Scientist: The target is the IRF tryptophan pentad repeat domain-containing protein from Aspidochirotida, possibly just one domain of it.

Target sequence: MSEETNTLHNGSQRLRPWLVNLINEGNIKGLVWMNAEKNMFKIPLKLAGKQDYDPEEDSKIFKRWSENTGKYKVGVNPEEPAVWKTRLRTALNKLPDIQEVTDKTMLDIPEPYRVYRLLPKTGEPNSLKP

Starting nanobody, numbered sequentially rather than by an antibody scheme: DVQLVESGGGLVQPGGSLRLSCAYSGSGYEIYDMDWYRQAPGKERELVAGIIFLSGRYADSTNYADSVKGRFTISRDSAKNTVYLQMNSLKPEDTAVYYCNAEVARGDYLGDYWGQGTQVTVSS

The predicted pose of the binder on its target:
Amino acid sequence: MSEETNTLHNGSQRLRPWLVNLINEGNIKGLVWMNAEKNMFKIPLKLAGKQDYDPEEDSKIFKRWSENTGKYKVGVNPEEPAVWKTRLRTALNKLPDIQEVTDKTMLDIPEPYRVYRLLPKTGEPNSLKP
Amino acid sequence: DVQLVESGGGLVQPGGSLRLSCAYSGSGYEIYDMDWYRQAPGKERELVAGIIFLSGRYADSTNYADSVKGRFTISRDSAKNTVYLQMNSLKPEDTAVYYCNAEVARGDYLGDYWGQGTQVTVSS
Repeated sequence: MSEETNTLHNGSQRLRPWLVNLINEGNIKGLVWMNAEKNMFKIPLKLAGKQDYDPEEDSKIFKRWSENTGKYKVGVNPEEPAVWKTRLRTALNKLPDIQEVTDKTMLDIPEPYRVYRLLPKTGEPNSLKP
Repeated sequence: DVQLVESGGGLVQPGGSLRLSCAYSGSGYEIYDMDWYRQAPGKERELVAGIIFLSGRYADSTNYADSVKGRFTISRDSAKNTVYLQMNSLKPEDTAVYYCNAEVARGDYLGDYWGQGTQVTVSS
């Protein structure tokens, strides 16, 4: 591209590598691998209104994604855990190589969570052939 | 590729209004989140307003920086492939270049595109 009326991708960290690193750090309660192969994990989903909800701990992954993408900055943007959660869930739902495992997801329990599987990256279907 | 074209900037007096538009186009990508950022000279770029595209029975999710809440409104018209920022009760501190940003998905790729920016100047 010799001229540019559009910007290039800005260097926002891709969701899958970011998430894998975050799970491996082990610093977010409930965000853990479920197997030795590290291809299945839980995302904690405790919501405001549950007994013993801790806003700092229970919104932490959603906040971290909004910080990572530059959409939450202390002193600039309001604290909006529901928006943060919607942002991460919407992004996860767009990736074909990260899929919810609905039969292992547990929502009607005191510590609810969703389970996801990382598939081998197949990316775009046969994009090199056409 | 995704293309973003901002328009609607200009010079306006304090208390005035402007409506910014971000027209988007392109194929092979799914846009799911669009934002307006602004950057004043010597300052870091900051998120001003965002809109997360939702479907089915859910309305789009909007969010705003504290400094503009109640004065600015983000909206979209999907038939026109355009996101708007209605800016009311403008103040000199709103002076900045305003950039449209779109989060996109294609296959296992998530990334974003930026427009070139449009200048907003609020001055007596």

Colleague: All structures and outcomes here come from computer prediction, and real binding may differ.

Scientist: Would the D112G variant be predicted to bind less well than the starting design?

Colleague: No, about as well. Asp112, in the binder's CDR3 loop, hydrogen-bonds through its backbone to target His9, while glycine only grazes that residue. A bond from binder Leu4 to target Asn6 also disappears, so these contacts seem to contribute little. Asp112 stays.

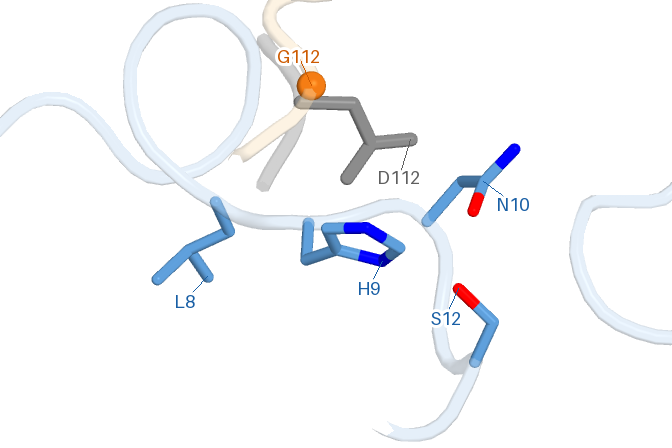
D112G beside target Leu8, His9, Asn10 and Ser12, with the old side chain in gray, the new one in orange and target residues in blue. The close-ups each come from a single predicted structure, whose polar contacts are dashed; some don't hold up in repeat predictions, and the text doesn't count them.

Scientist: What happens to binding in the Y109W variant?

Colleague: It likely stays put. In CDR3, Tyr109 brushes target Arg14 and Leu95, and tryptophan brushes only Arg14. The larger ring finds no extra surface to rest on, and the starting design remains the best design so far.

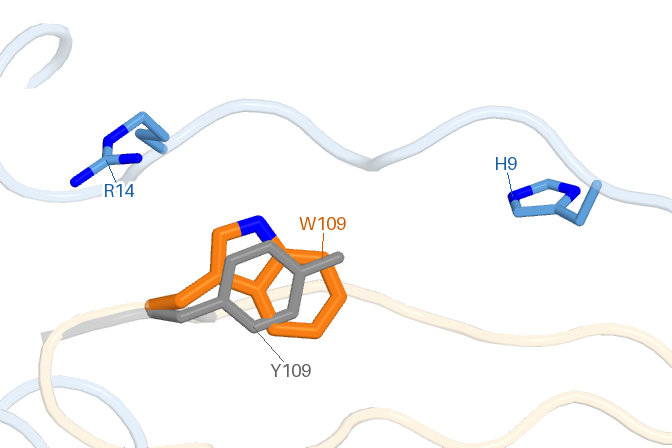
Y109W with target His9 and Arg14.

Scientist: Quick sanity check on D108Y: gain, loss, or wash?

Colleague: A predicted gain. Asp108 in CDR3 forms a salt bridge with target Lys121, but also sits near target Asp97, another negative charge. Tyrosine gives up the bridge and lies against target Pro96, Asp97 and Lys121. Relief from repulsion, the added packing, or both could explain the result. D108Y is carried forward.

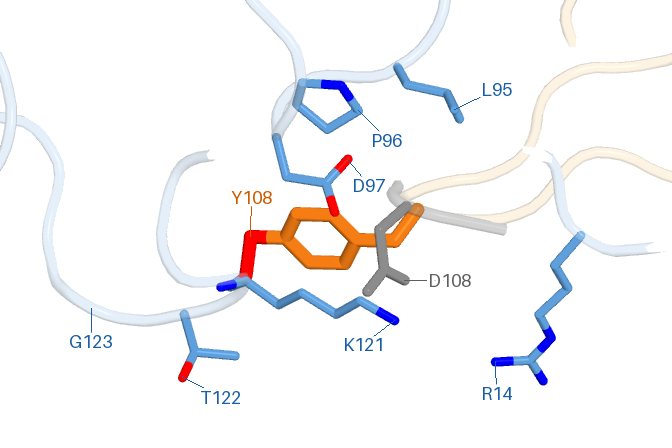
D108Y among target Pro96, Asp97, Lys121 and Thr122.

Scientist: True or false: Y109F would boost the binder's predicted affinity.

Colleague: False; it stays level. With Tyr108 in place, binder Tyr109 now rests on target Arg14 and hydrogen-bonds to it. Phenylalanine lacks the hydroxyl, loses both interactions and just skims target Leu95. That suggests the tyrosine's hold on Arg14 is worth little. The substitution is not kept.

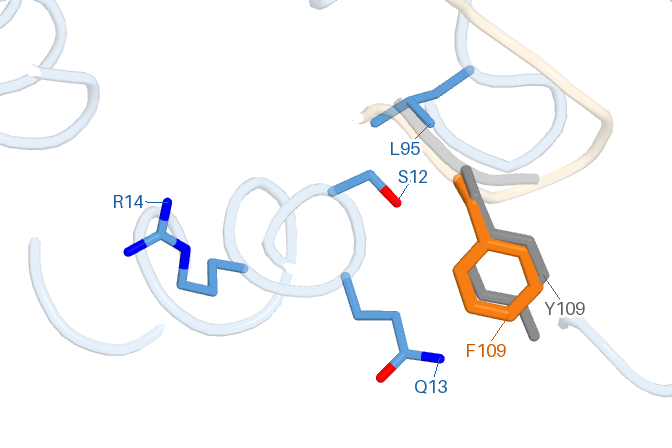
Y109F near target Arg14 and Leu95.

Scientist: Would Y109E be expected to bind less well than the best design so far?

Colleague: No, it should bind better. Glutamate replaces the tyrosine's hydrogen bond and packing with a salt bridge to target Arg14. Since swapping one ring for another makes no clear difference, this spot seems to reward an opposite charge more than aromatic surface. Glu109 joins Tyr108 in the best design so far.

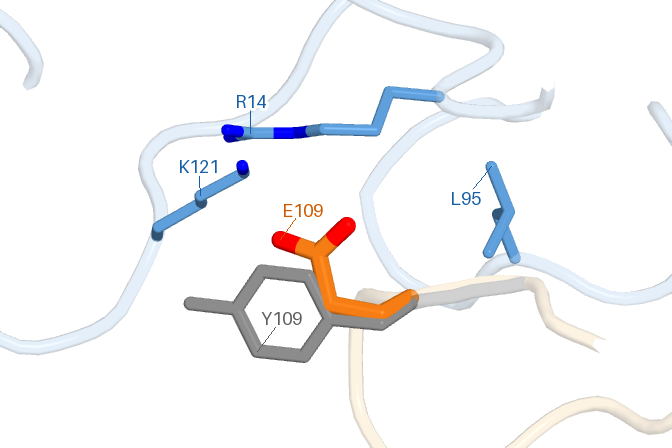
Y109E with target Arg14, Leu95 and Lys121.

Scientist: What does D33N do to binding?

Colleague: It likely goes down. Asp33 in CDR1 makes a salt bridge with target Lys71. Asparagine is similar in shape but neutral, and scarcely reaches the lysine. Binder Asp35 and Tyr37 pick up contacts with Lys71, apparently without making up for the missing charge. Asp33 is retained.

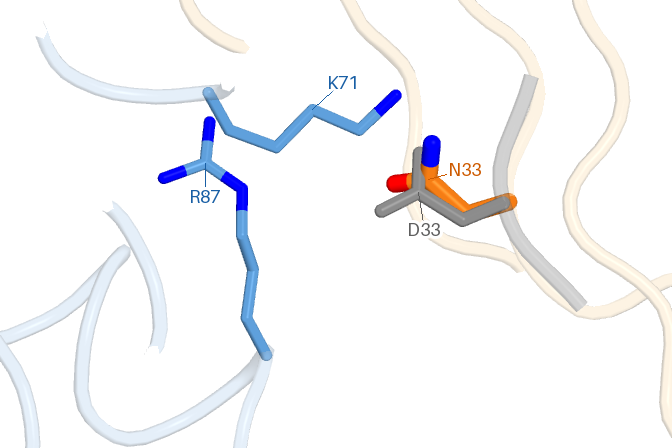
D33N beside target Lys71 and Arg87.

Scientist: And L110Y: gain, loss, or wash?

Colleague: A large predicted loss. Leu110 in CDR3 nestles against target Leu15, Ala91 and Leu95, a hydrophobic patch. Tyrosine keeps Leu95 but lies against target Arg14 in place of the other two, and the salt bridge from binder Glu109 to Arg14 breaks. The longer, polar-tipped ring probably cannot fit the leucine's space and disturbs its neighbours. Leu110 stays.

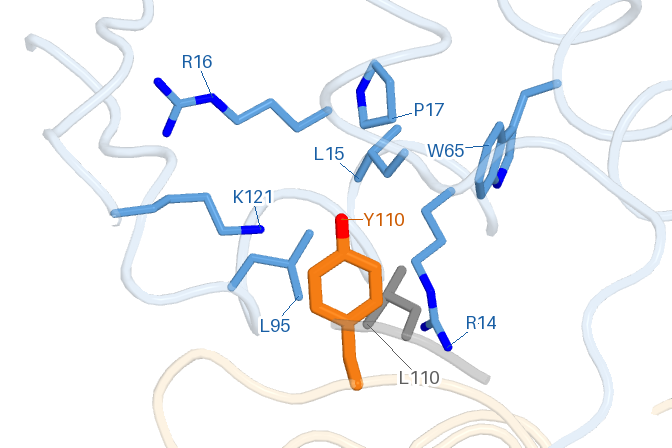
L110Y with target Arg14, Leu15, Trp65 and Leu95.

Scientist: True or false: I52P would raise the modelled affinity.

Colleague: False; it drops sharply. Ile52 in CDR2 sits on a target helix, touching Thr86, Arg87 and Thr90. With proline, the prediction cannot settle on a reliable binding arrangement, so there are no new contacts to interpret. Proline restricts the backbone and lacks an amide hydrogen, so it may distort the loop as well as remove packing. We keep Ile52.

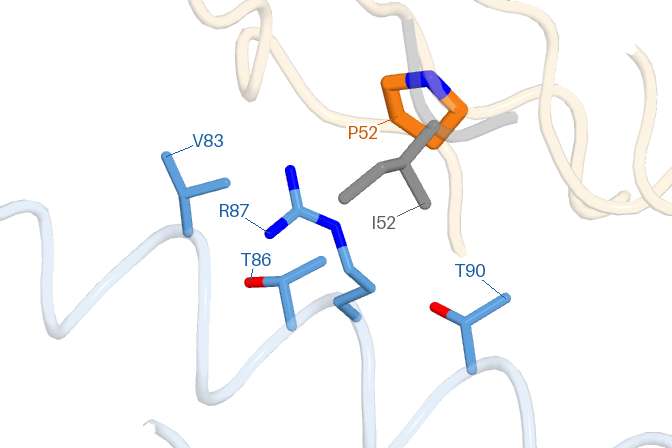
I52P laid onto the earlier design's pose, with target Val83, Thr86, Arg87 and Thr90.

Scientist: Would Y108S weaken predicted binding relative to the best design so far?

Colleague: No, it comes out about the same. Binder Tyr108 covers target Pro96, Asp97 and Lys121, and by now also hydrogen-bonds to target Thr122. Serine keeps only the Pro96 contact. That hints that the earlier gain at 108 owes more to removing a negative charge near Asp97 than to adding a ring. With no advantage to serine, Tyr108 remains.

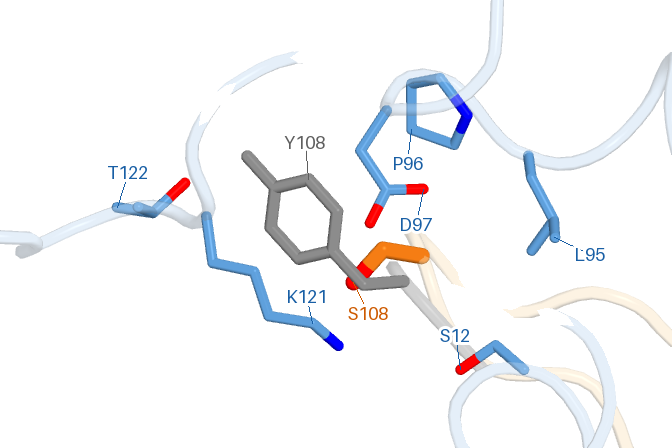
Y108S near target Pro96, Asp97, Lys121 and Thr122.

Scientist: What happens to binding with E103T?

Colleague: It is expected to fall. Glu103 in CDR3 lies against target Lys71 and forms a salt bridge with it. Threonine offers only a neutral hydrogen bond. A new bridge elsewhere, from binder Lys69 to target Glu80, does not rescue the variant, and contacts with target Asn6 and His9 fade. As at position 33, Lys71 appears to prefer a charged partner. Threonine is not adopted.

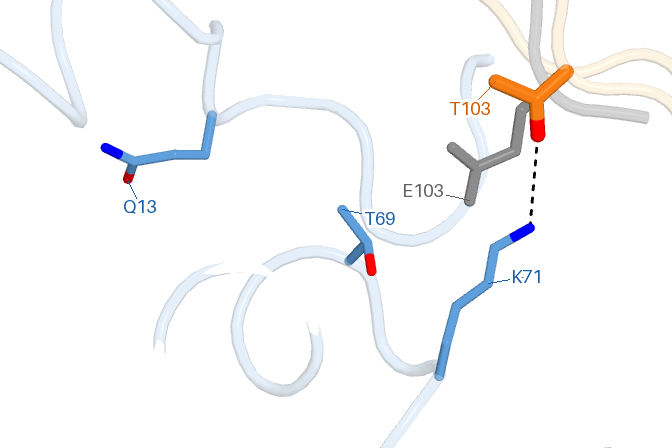
E103T with target Gln13, Thr69 and Lys71.

Scientist: Quick check on Y32G+D33P: gain, loss, or wash?

Colleague: A loss, by the prediction. In CDR1, Tyr32 covers target Thr90, Ala91 and Lys94, while Asp33 pairs with target Lys71. Glycine and proline make only glancing contacts, and the binder shifts on the target. Binder Asp35 gains a salt bridge to target Arg87, but binder Glu30 loses its bridge to Lys94. Losing the charge at 33 is already known to hurt in these predictions, though the share due to glycine or proline can't be separated. Neither is kept.

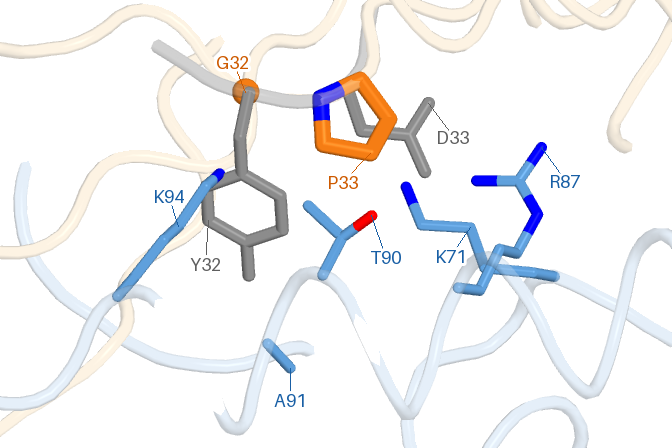
Y32G+D33P with target Lys71, Arg87, Thr90, Ala91 and Lys94.

Scientist: True or false: Y32V on its own would increase the computed affinity.

Colleague: False; it holds level. Valine still rests on target Thr90 and Ala91, but no longer on target Lys94. That lysine loses binder Glu30 too, and instead hydrogen-bonds to the backbone of binder Ile31 and Phe53. A smaller hydrophobic side chain seems sufficient here, perhaps because Lys94 can find other partners. Tyr32 stays.

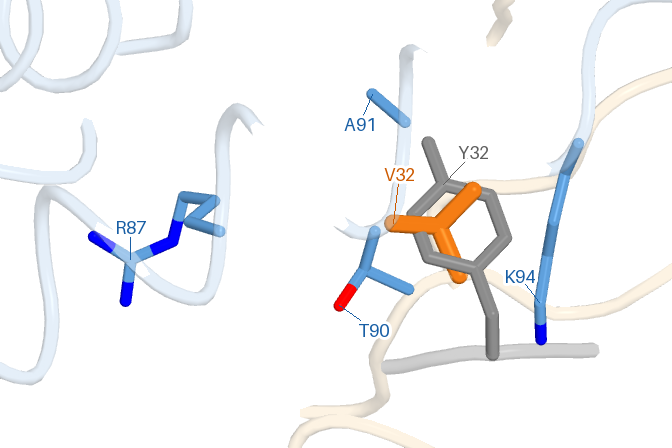
Y32V against target Thr90, Ala91 and Lys94.

Scientist: Would the F53H variant be predicted to bind less well?

Colleague: Yes, much less well. Phe53 in CDR2 only grazes target Thr90, and histidine makes no consistent contact with the target. Its neighbour, binder Leu54, also comes away from target Thr86. These small changes don't explain so large a drop. Phenylalanine may support the loop's shape, but that is a guess. Phe53 is retained.

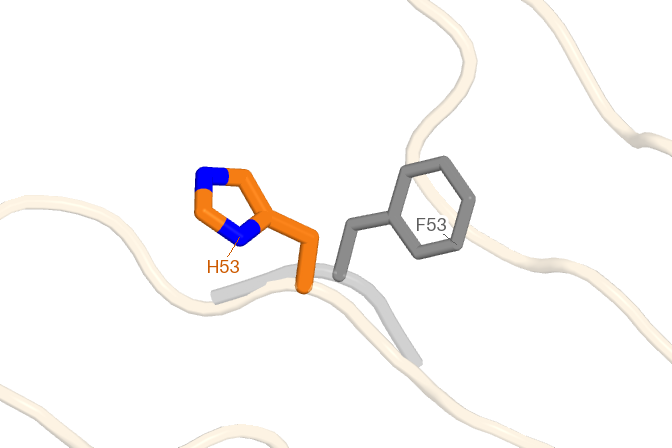
F53H, with no target residue close enough to be drawn.

Scientist: How does binding respond to L54M+L110W?

Colleague: It likely falls a long way. Leu54 in CDR2 rests on target Thr86, and binder Leu110 occupies the patch formed by target Leu15, Ala91 and Leu95. With both replaced, no dependable model of the complex emerges. The result with tyrosine at 110 makes the bulky tryptophan a suspect, but methionine at 54 is never tested alone. Both leucines remain.

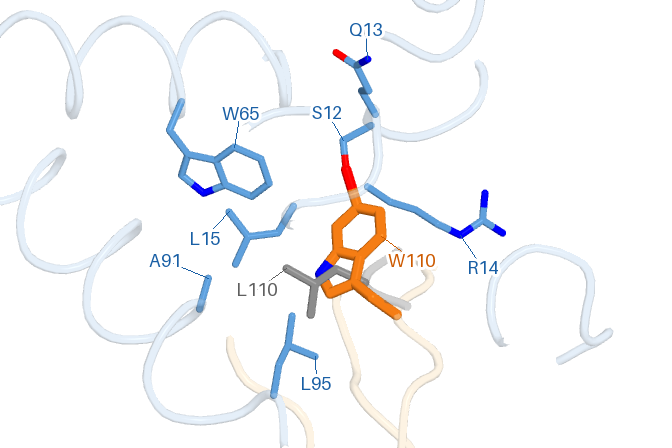
The L110W substitution of this pair, with target Arg14, Leu15, Trp65, Ala91 and Leu95.

Scientist: L54Y, then: gain, loss, or wash?

Colleague: An expected loss. Where binder Leu54 sits snugly on target Thr86, tyrosine makes only passing contact. Binder Leu110 gains a contact with target Trp65, but that doesn't offset it. A compact, branched side chain appears to suit this helix surface better than a flat ring. Leu54 stays.

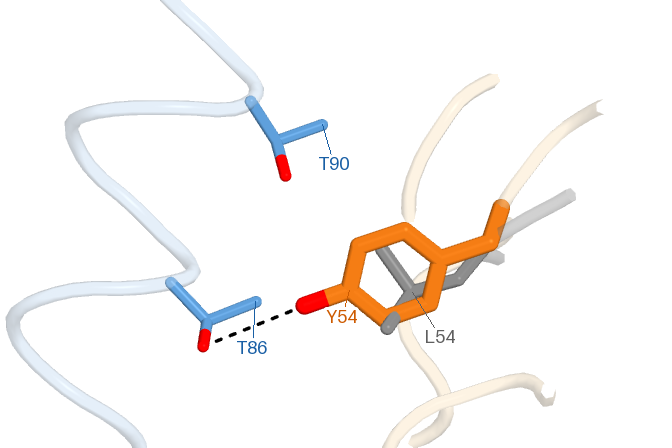
L54Y beside target Thr86 and Thr90.

Scientist: True or false: E103D+G111D would boost the predicted affinity.

Colleague: True, it goes up. Both positions are in CDR3. Aspartate at 103 is shorter than glutamate and packs less against target Lys71, but preserves the salt bridge. Binder Gly111 only brushes target Leu8 and His9, whereas Asp111 forms a salt bridge with target Arg14, and the backbone of binder Leu110 now hydrogen-bonds to that arginine too. Contacts with target Asn6 and His9 are lost. Better pairing around Arg14 is a plausible cause, though neither substitution is tested alone. Both are carried forward.

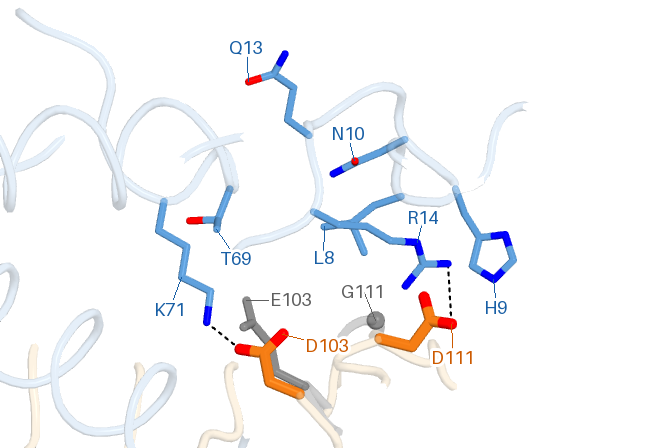
E103D+G111D with target Leu8, His9, Arg14 and Lys71.

Scientist: Which design comes out best overall?

Colleague: The one carrying E103D+D108Y+Y109E+G111D. It is predicted to bind far better than the starting design, and its interface is modelled with confidence.

Final sequence: DVQLVESGGGLVQPGGSLRLSCAYSGSGYEIYDMDWYRQAPGKERELVAGIIFLSGRYADSTNYADSVKGRFTISRDSAKNTVYLQMNSLKPEDTAVYYCNADVARGYELDDYWGQGTQVTVSS

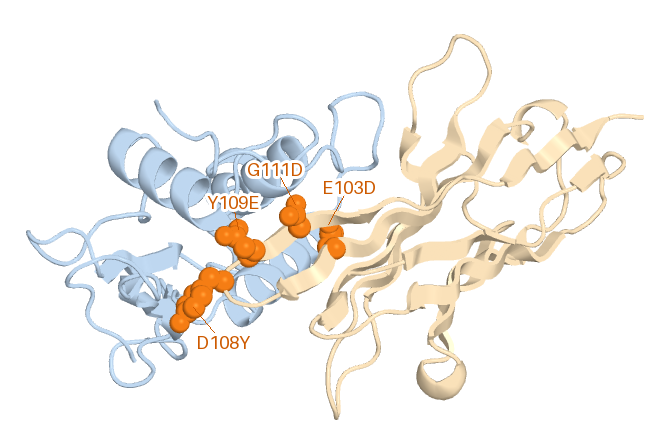
The whole final complex, with the target in pale blue, the binder in pale orange and the side chains that differ from the start as orange spheres.

Scientist: So what does this target want from a binder?

Colleague: The predictions favor acidic side chains facing its positive charges, around a closely fitted hydrophobic centre. Target Lys71 pairs with binder Asp33, Asp35 and Asp103, and neutral replacements at 33 or 103 fare worse. Target Arg14 pairs with binder Glu109 and Asp111. Binder Glu30 and Glu44 also bridge to target Lys94 and Lys73, though neither is varied directly. Beside target Asp97, binder position 108 seems best left uncharged, with tyrosine and serine doing about equally well.

For packing, the predictions favor binder Leu110 on target Leu15, Ala91 and Leu95, and binder Ile52 and Leu54 on the helix carrying target Thr86, with Phe53 retained between them. Binder position 32 accepts tyrosine or valine against target Thr90 and Ala91, while contacts with target Asn6 and His9 look dispensable. The changes to avoid are large aromatic rings at binder positions 54 and 110, proline at 52, histidine at 53, and stripping negative charge from around target Lys71.